# Substitutions in a nanobody designed against ribosomal protein uS8c

The target, small ribosomal subunit protein uS8c: MGNDIIANMITAIRNANLGRAETVEVPATNLTRNIAKILLREGFIESFSEHQENKNSFLIFILKYRGKKRKPYITTLRRISKPGLRIYSNYQEIPRVLGGTGIVILSTSRGIITDREARQKQVGGEILCYVW

The starting binder, a 124-residue nanobody (VHH): QVQLQESGGGLVQAGGSLRLSCATSTHTLSRYIMAWFRQAPGKEREFVAVLSRSGRFTDYANSVKNRFTISRDNAKNTVYLQMNSLKPEDTAVYYCAAARNVYNWRSSSSYDNWGQGTQVTVSS

The predicted pose of the binder on its target:
Amino acid sequence: MGNDIIANMITAIRNANLGRAETVEVPATNLTRNIAKILLREGFIESFSEHQENKNSFLIFILKYRGKKRKPYITTLRRISKPGLRIYSNYQEIPRVLGGTGIVILSTSRGIITDREARQKQVGGEILCYVW
Amino acid sequence: QVQLQESGGGLVQAGGSLRLSCATSTHTLSRYIMAWFRQAPGKEREFVAVLSRSGRFTDYANSVKNRFTISRDNAKNTVYLQMNSLKPEDTAVYYCAAARNVYNWRSSSSYDNWGQGTQVTVSS
């Protein structure tokens, strides 16, 4: 079964986008929190906030849509490294998504960062997902 | 750098209603997440309500849920807080706040544009 929190988050966002939902909820962990910060900074979501209900913490994302068709701002979130097959890269070999239009999110010794940040800091790491 | 000015505060009896207004300097109000906060004497500024940029999502503090409603009029570039069933505990200075994008919309530190506040006093 493998409890892949990132894959679960990606599925939740994809389903919410398909239904044009205004928000989506995901479990709050250091990993999801840091991915959310990147999505916000890069303009893929409008906002997120952490909420606690009883013992459980969760994040609520406010999703973005454009135009009369309400096309989601997040076109694709693709899981790369998985519990059964981890994918790593040094900072020089990090793939460029859509010629640099998309982003790569990595787990590194310097935290959860983008491909641009990883190149600037000259650190490699585990490739978590692509976003475009 | 949007300028905000609250109005509509005053003295009201418990159980009464009041509508606050927040005039904004922008003609593109839909570019901003808008929020209301309040501060009672001797207390920290607390979250009241938020309205997303699209106007489709709102969130409220538990203490005001089902009594207060945040809304806006894009043509008038104005945000409102309708306050019903007011209680003495609602006595505070109410502030309008704005930001383009926020991390944690319930935190006052997430907003970089604030009005001067308007006093609401609810008598028993």

The site centred on the target's strand residues E46, S47, F48, S49, E50 and H51, together with T23, I60 and I62, also in strands. A helix contributed L40, and loops supplied the charged E22, K64 and R70. The target therefore offered strand backbone for hydrogen bonding and hydrophobic side chains to cover, with mixed charges nearby.

The starting nanobody engaged this surface through I33 in CDR1, S52, R53, R56 and F57 in CDR2, and V102 to R106 in CDR3. Numbering is sequential along each chain and follows no antibody scheme.

Every structure and binding outcome described here was computed, and none was measured. Each candidate was built from and compared with the best design up to that point, called the working design.

## Candidate 1: S54H+W105Q

Swapped into the working design, S54H+W105Q was predicted to impair binding severely. The binder's S54 had only grazed target E22, whereas W105 had lain across target S47, F48, S49, H51, I60 and I62. The variant could not be placed reliably on the target. Glutamine offers little of tryptophan's broad, flat surface, so W105Q was the likelier cause, although the pair did not separate the two effects. Neither was kept.

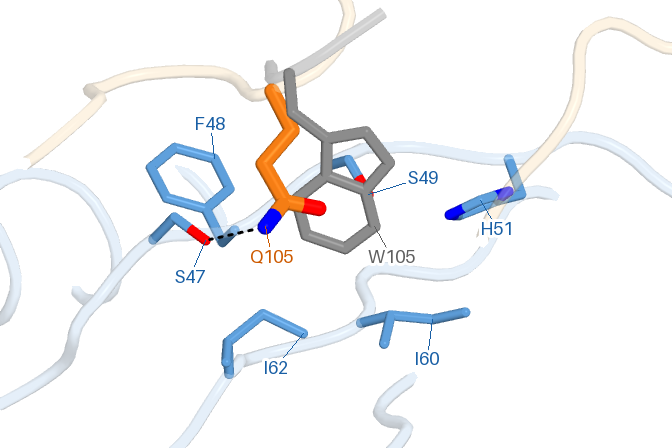
W105Q beside target S47, F48, S49, H51, I60 and I62, with the old side chain in gray, the new one in orange and target residues in blue. The close-ups each come from a single predicted structure, whose polar contacts are dashed; the description keeps to bonds found in a majority of the models.

## Candidate 2: F57L

The model suggested that F57L greatly hindered recognition of the target. In CDR2, the F57 ring had rested against target T23 and I62, and with leucine no dependable binding arrangement emerged. Leucine is also hydrophobic, so the size or flat shape of the ring probably mattered too. F57 stayed.

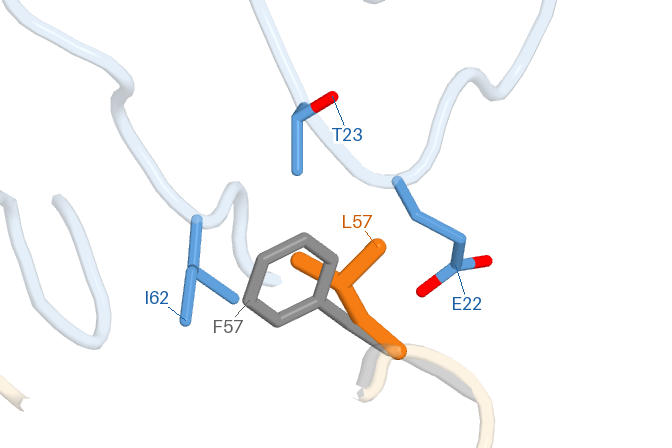
F57L superimposed on the working design's pose, with target E22, T23 and I62.

## Candidate 3: Y103D

Versus the working design, Y103D was predicted to bind about equally well. Y103 in CDR3 had leaned on target K37 and F48, and aspartate kept only the F48 contact. Elsewhere, the salt bridge from binder R56 to target E22 disappeared. The tyrosine ring seemed dispensable, but with no gain the substitution was not adopted.

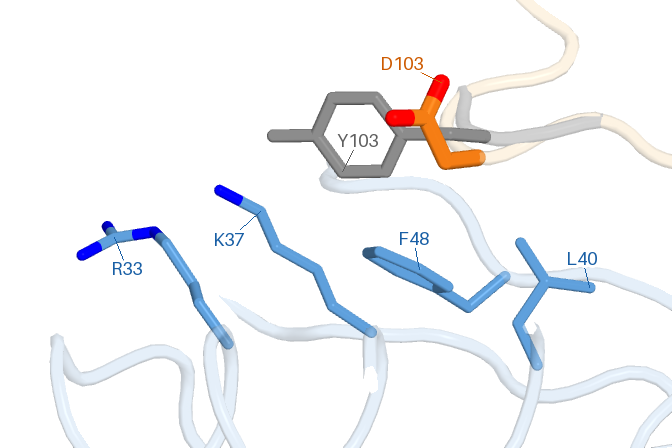
Y103D with target R33, K37, L40 and F48.

## Candidate 4: R106S

Introduced into the working design, R106S left predicted binding essentially unchanged. The CDR3 arginine had lain against target H51, while the much shorter serine only brushed target S49. The contact with H51 apparently contributed little. The working design remained as it was.

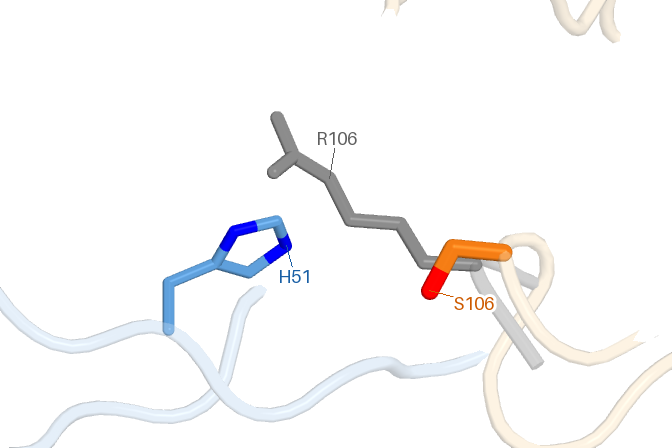
R106S beside target H51.

## Candidate 5: R56Y

Modelling indicated that R56Y weakened recognition of the target. R56 in CDR2 had contacted target E22 and R70, forming a salt bridge with the first while sitting near the positive charge of the second. Tyrosine still touched E22 but lost both the bridge and the R70 contact. Any relief from charge repulsion was apparently too small to compensate, and R56 was retained.

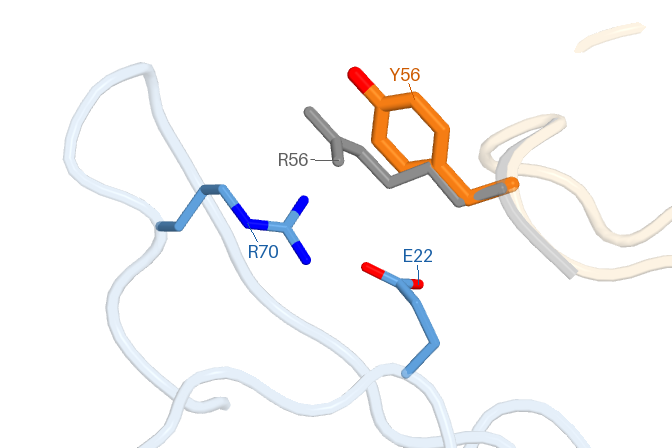
R56Y with target E22 and R70.

## Candidate 6: W105H

Compared with the working design, W105H was expected to bind far worse. Tryptophan had reached from the target's S47, F48, S49 and H51 over to I60 and I62, and the histidine variant yielded no trustworthy complex. This time position 105 changed alone. A smaller, more polar ring probably could not cover the same hydrophobic surface, so W105 stayed.

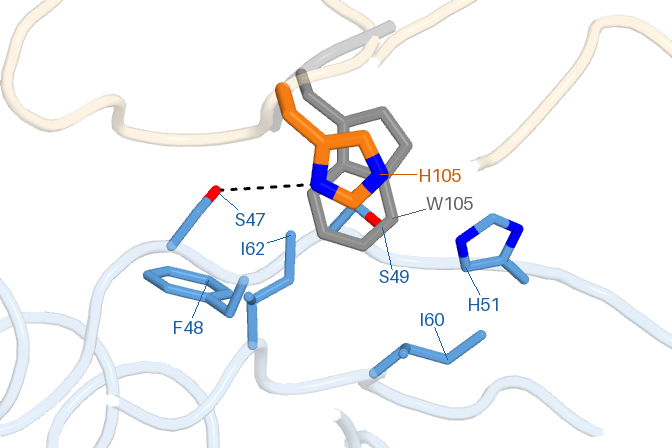
W105H among target S47, F48, S49, H51, I60 and I62.

## Candidate 7: N104H

Placed in the working design, N104H impaired predicted binding. N104 in CDR3 had made a backbone-to-backbone hydrogen bond with target F48 and a hydrogen bond to S49. Histidine bonded to the backbone of target E50 instead, and binder S52 lost contact with target I62. The bulkier side chain may have shifted the loop along the strand, which would explain how a side-chain substitution cost a backbone bond. It was dropped.

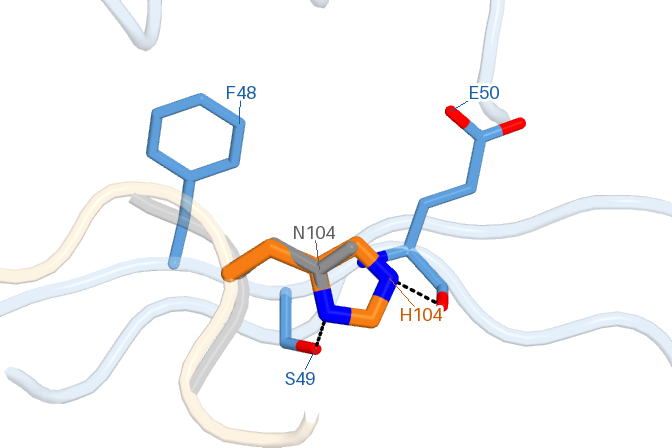
N104H alongside target F48, S49 and E50.

## Candidate 8: R56F

The model suggested that R56F hindered recognition of the target. Like tyrosine, phenylalanine touched target E22 without the salt bridge or the R70 contact. Binder R53 gained a salt bridge to target E46, and W105 a backbone hydrogen bond to target S49, but these did not rescue the candidate. Since candidate 3 had lost the E22 bridge at no evident cost, arginine's reach and flexibility may have mattered more than the bridge itself. R56 stayed.

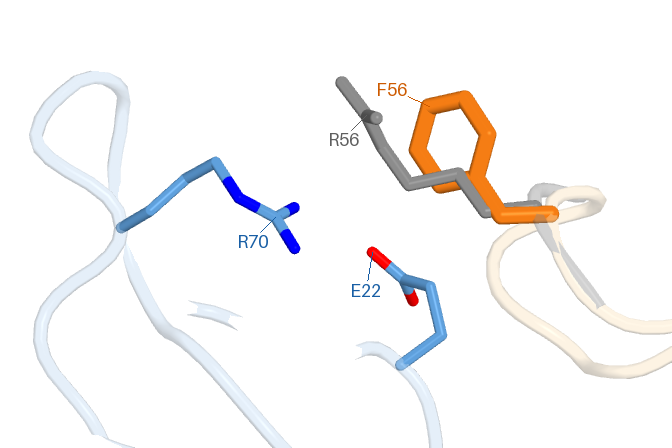
R56F with target E22 and R70.

## Candidate 9: F57V+D59T

Against the working design, F57V+D59T was computed to bind much worse. In CDR2, F57 had covered target T23 and I62, while D59 had scarcely reached target H51. The variant's position on the target was too uncertain to assign contacts. Given the F57L result, loss of the ring was the likely cause, though D59T was not tested alone. Both were discarded.

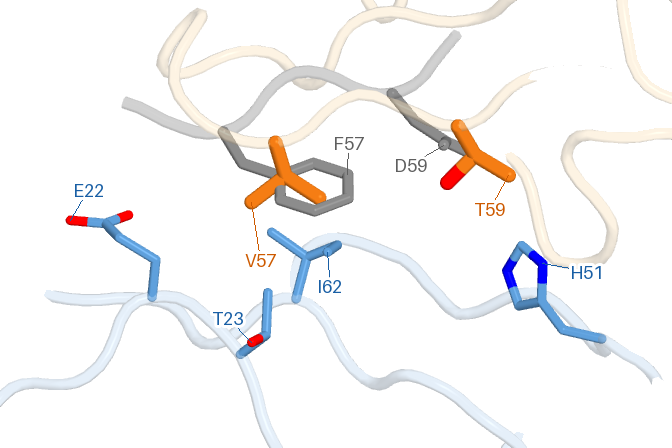
F57V+D59T with target E22, T23, H51 and I62.

## Candidate 10: R106E

Swapped into the working design, R106E made no appreciable difference to predicted binding. Glutamate kept only a trace of arginine's contact with target H51. Binder N104 gained a hydrogen bond to the backbone of target E50, and binder R56 lost its bridge to E22. Tolerance of a charge reversal suggested that the target had little charge preference here. The substitution was not carried forward.

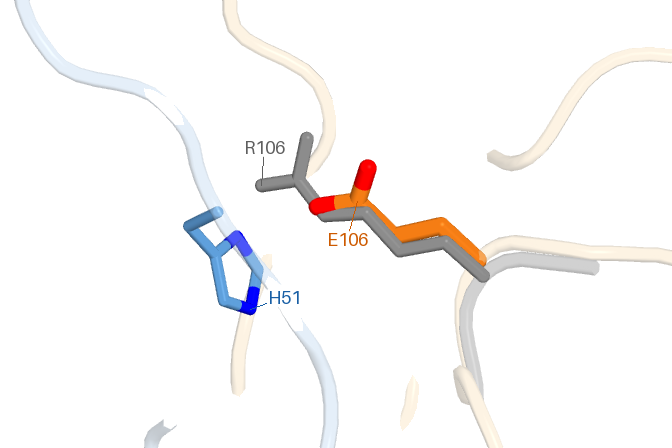
R106E beside target H51.

## Candidate 11: F57N+R106D

According to the model, F57N+R106D sharply reduced recognition of the target. F57 had met target T23 and I62, and R106 had met H51, but the variant had no credible placement. Serine and glutamate had both been tolerated at 106, so suspicion fell on the small, polar asparagine that replaced the hydrophobic ring. The pair was set aside.

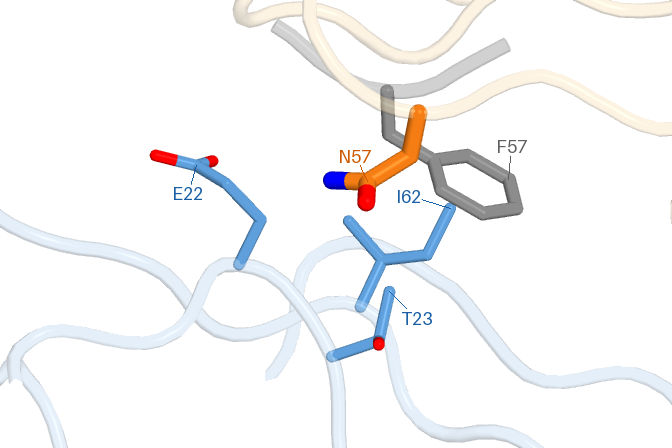
F57N with target E22, T23 and I62.

## Candidate 12: N101S+V102P

Versus the working design, N101S+V102P was predicted to bind better. In CDR3, N101 had only skimmed target L40 and E46, whereas serine settled against L40. Proline preserved valine's backbone hydrogen bond to target S47 and added close contact with that residue. Binder N104 also gained packing against target S49, while the bridge from binder R56 to target E22 was lost.

Proline restricts backbone motion and may have held the loop in a shape suited to the strand, and the smaller serine may have fitted more easily beside the helix. Neither was tested alone, and both entered the working design.

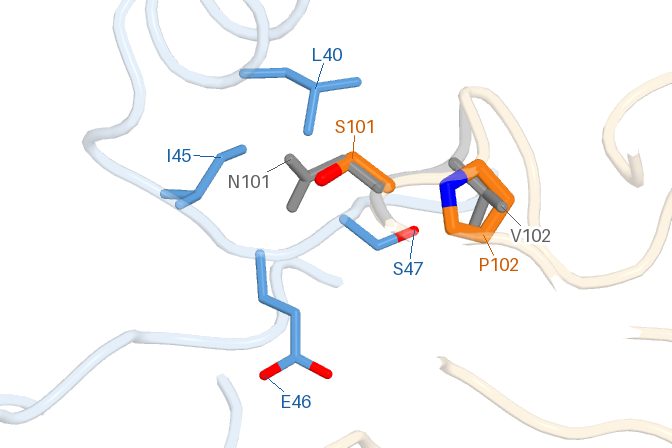
N101S+V102P with target L40, I45, E46 and S47.

## Candidate 13: Y103D

Added to the working design, which now carried S101 and P102, Y103D boosted predicted binding. As before, aspartate kept the contact with target F48 and gave up K37. This time binder W105 gained a backbone-to-backbone hydrogen bond with F48, while N104 lost its extra packing against target S49.

The same substitution had been neutral in candidate 3, so its value appeared to depend on its neighbours. Next to S101 and P102, a smaller residue may have let the loop pair more closely with the strand. No salt bridge to K37 was seen. D103 was carried forward.

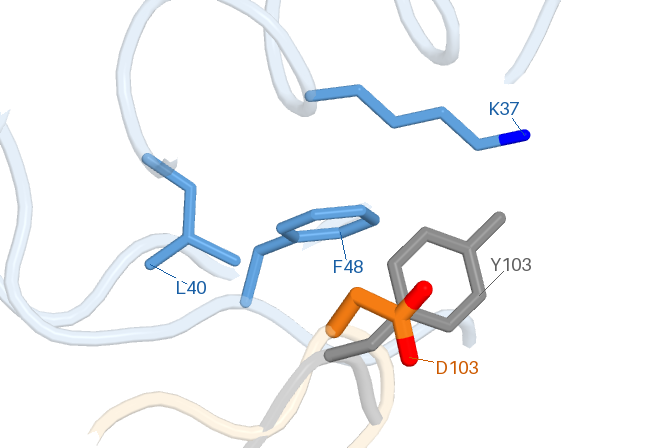
Y103D with target K37, L40 and F48.

## Candidate 14: D103Y+R106Q

The model suggested that D103Y+R106Q hindered recognition of the target. Tyrosine touched target F48, as aspartate had, without recovering the K37 contact. Glutamine exchanged arginine's contact with target H51 for glancing ones with S49, E50 and H51. These contacts explained little by themselves, but the decline was consistent with undoing the previous gain, and R106Q may also have contributed. Neither was kept.

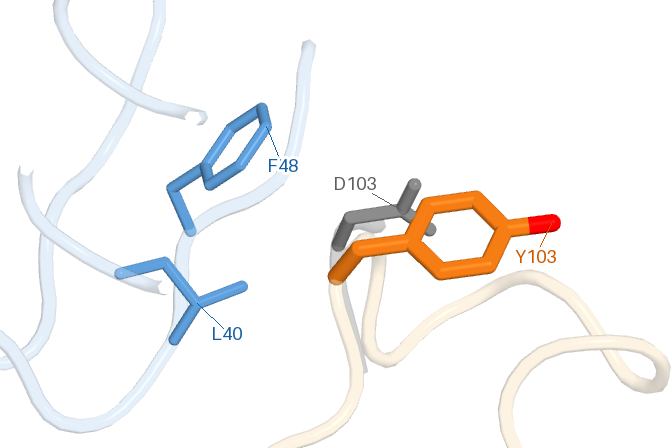
D103Y with target L40 and F48.

## Candidate 15: N104I+R106E

Relative to the working design, N104I+R106E was expected to bind far worse. N104 had hydrogen-bonded to target F48 and S49, and R106 had rested on H51, but no reliable complex was obtained for the variant. R106E alone had been neutral in the starting design, which pointed towards N104I without proving it. Isoleucine branches close to the backbone and has no polar side-chain group, so it may have disrupted pairing with the strand. The pair was rejected.

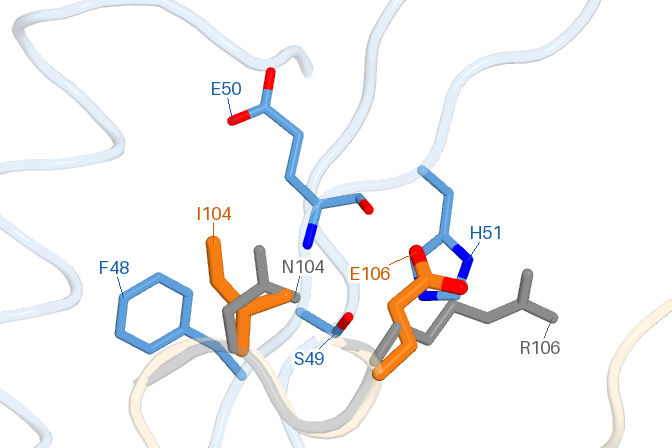
N104I+R106E superimposed on the working design's pose, with target F48, S49, E50 and H51.

## The final design

The best design was candidate 13, carrying N101S+V102P+Y103D. It was predicted to bind far better than the starting nanobody, with moderate confidence in the modelled interface.

Its sequence: QVQLQESGGGLVQAGGSLRLSCATSTHTLSRYIMAWFRQAPGKEREFVAVLSRSGRFTDYANSVKNRFTISRDNAKNTVYLQMNSLKPEDTAVYYCAAARSPDNWRSSSSYDNWGQGTQVTVSS

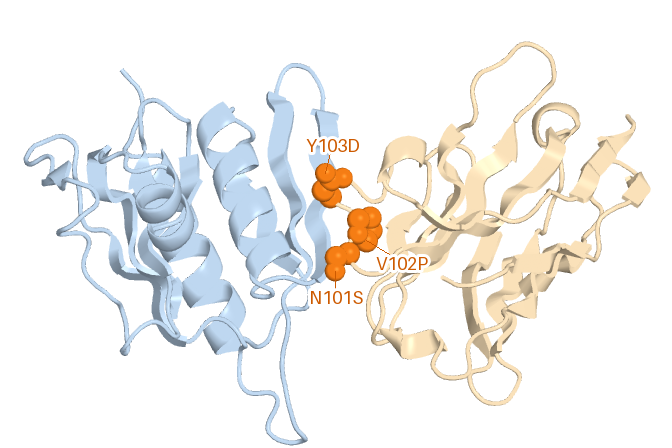
The whole final complex, with the target in pale blue, the binder in pale orange and the side chains of N101S+V102P+Y103D as orange spheres.

## What this target wants from a binder

The predictions favored a CDR3 that hydrogen-bonded along the target strand from S47 to S49. Its core was a compact, polar N104 and a large, aromatic W105, both bonded to the backbone of target F48, with the tryptophan also covering target I60 and I62. Just before them, the preferred combination was a small serine at 101 against target L40, a rigid proline at 102 against S47 and a short aspartate at 103, which helped only once the other two were present.

In CDR2, the predictions favored phenylalanine at 57 over target T23 and I62, and a long, flexible arginine at 56 beside target E22 and R70. Binder I33, S52 and R53 also made contacts but were never varied. Position 106 was permissive, accepting serine or glutamate without benefit.

The substitutions to avoid, on these predictions, were smaller side chains at 57 or 105, aromatic rings at 56, and histidine or probably isoleucine at 104.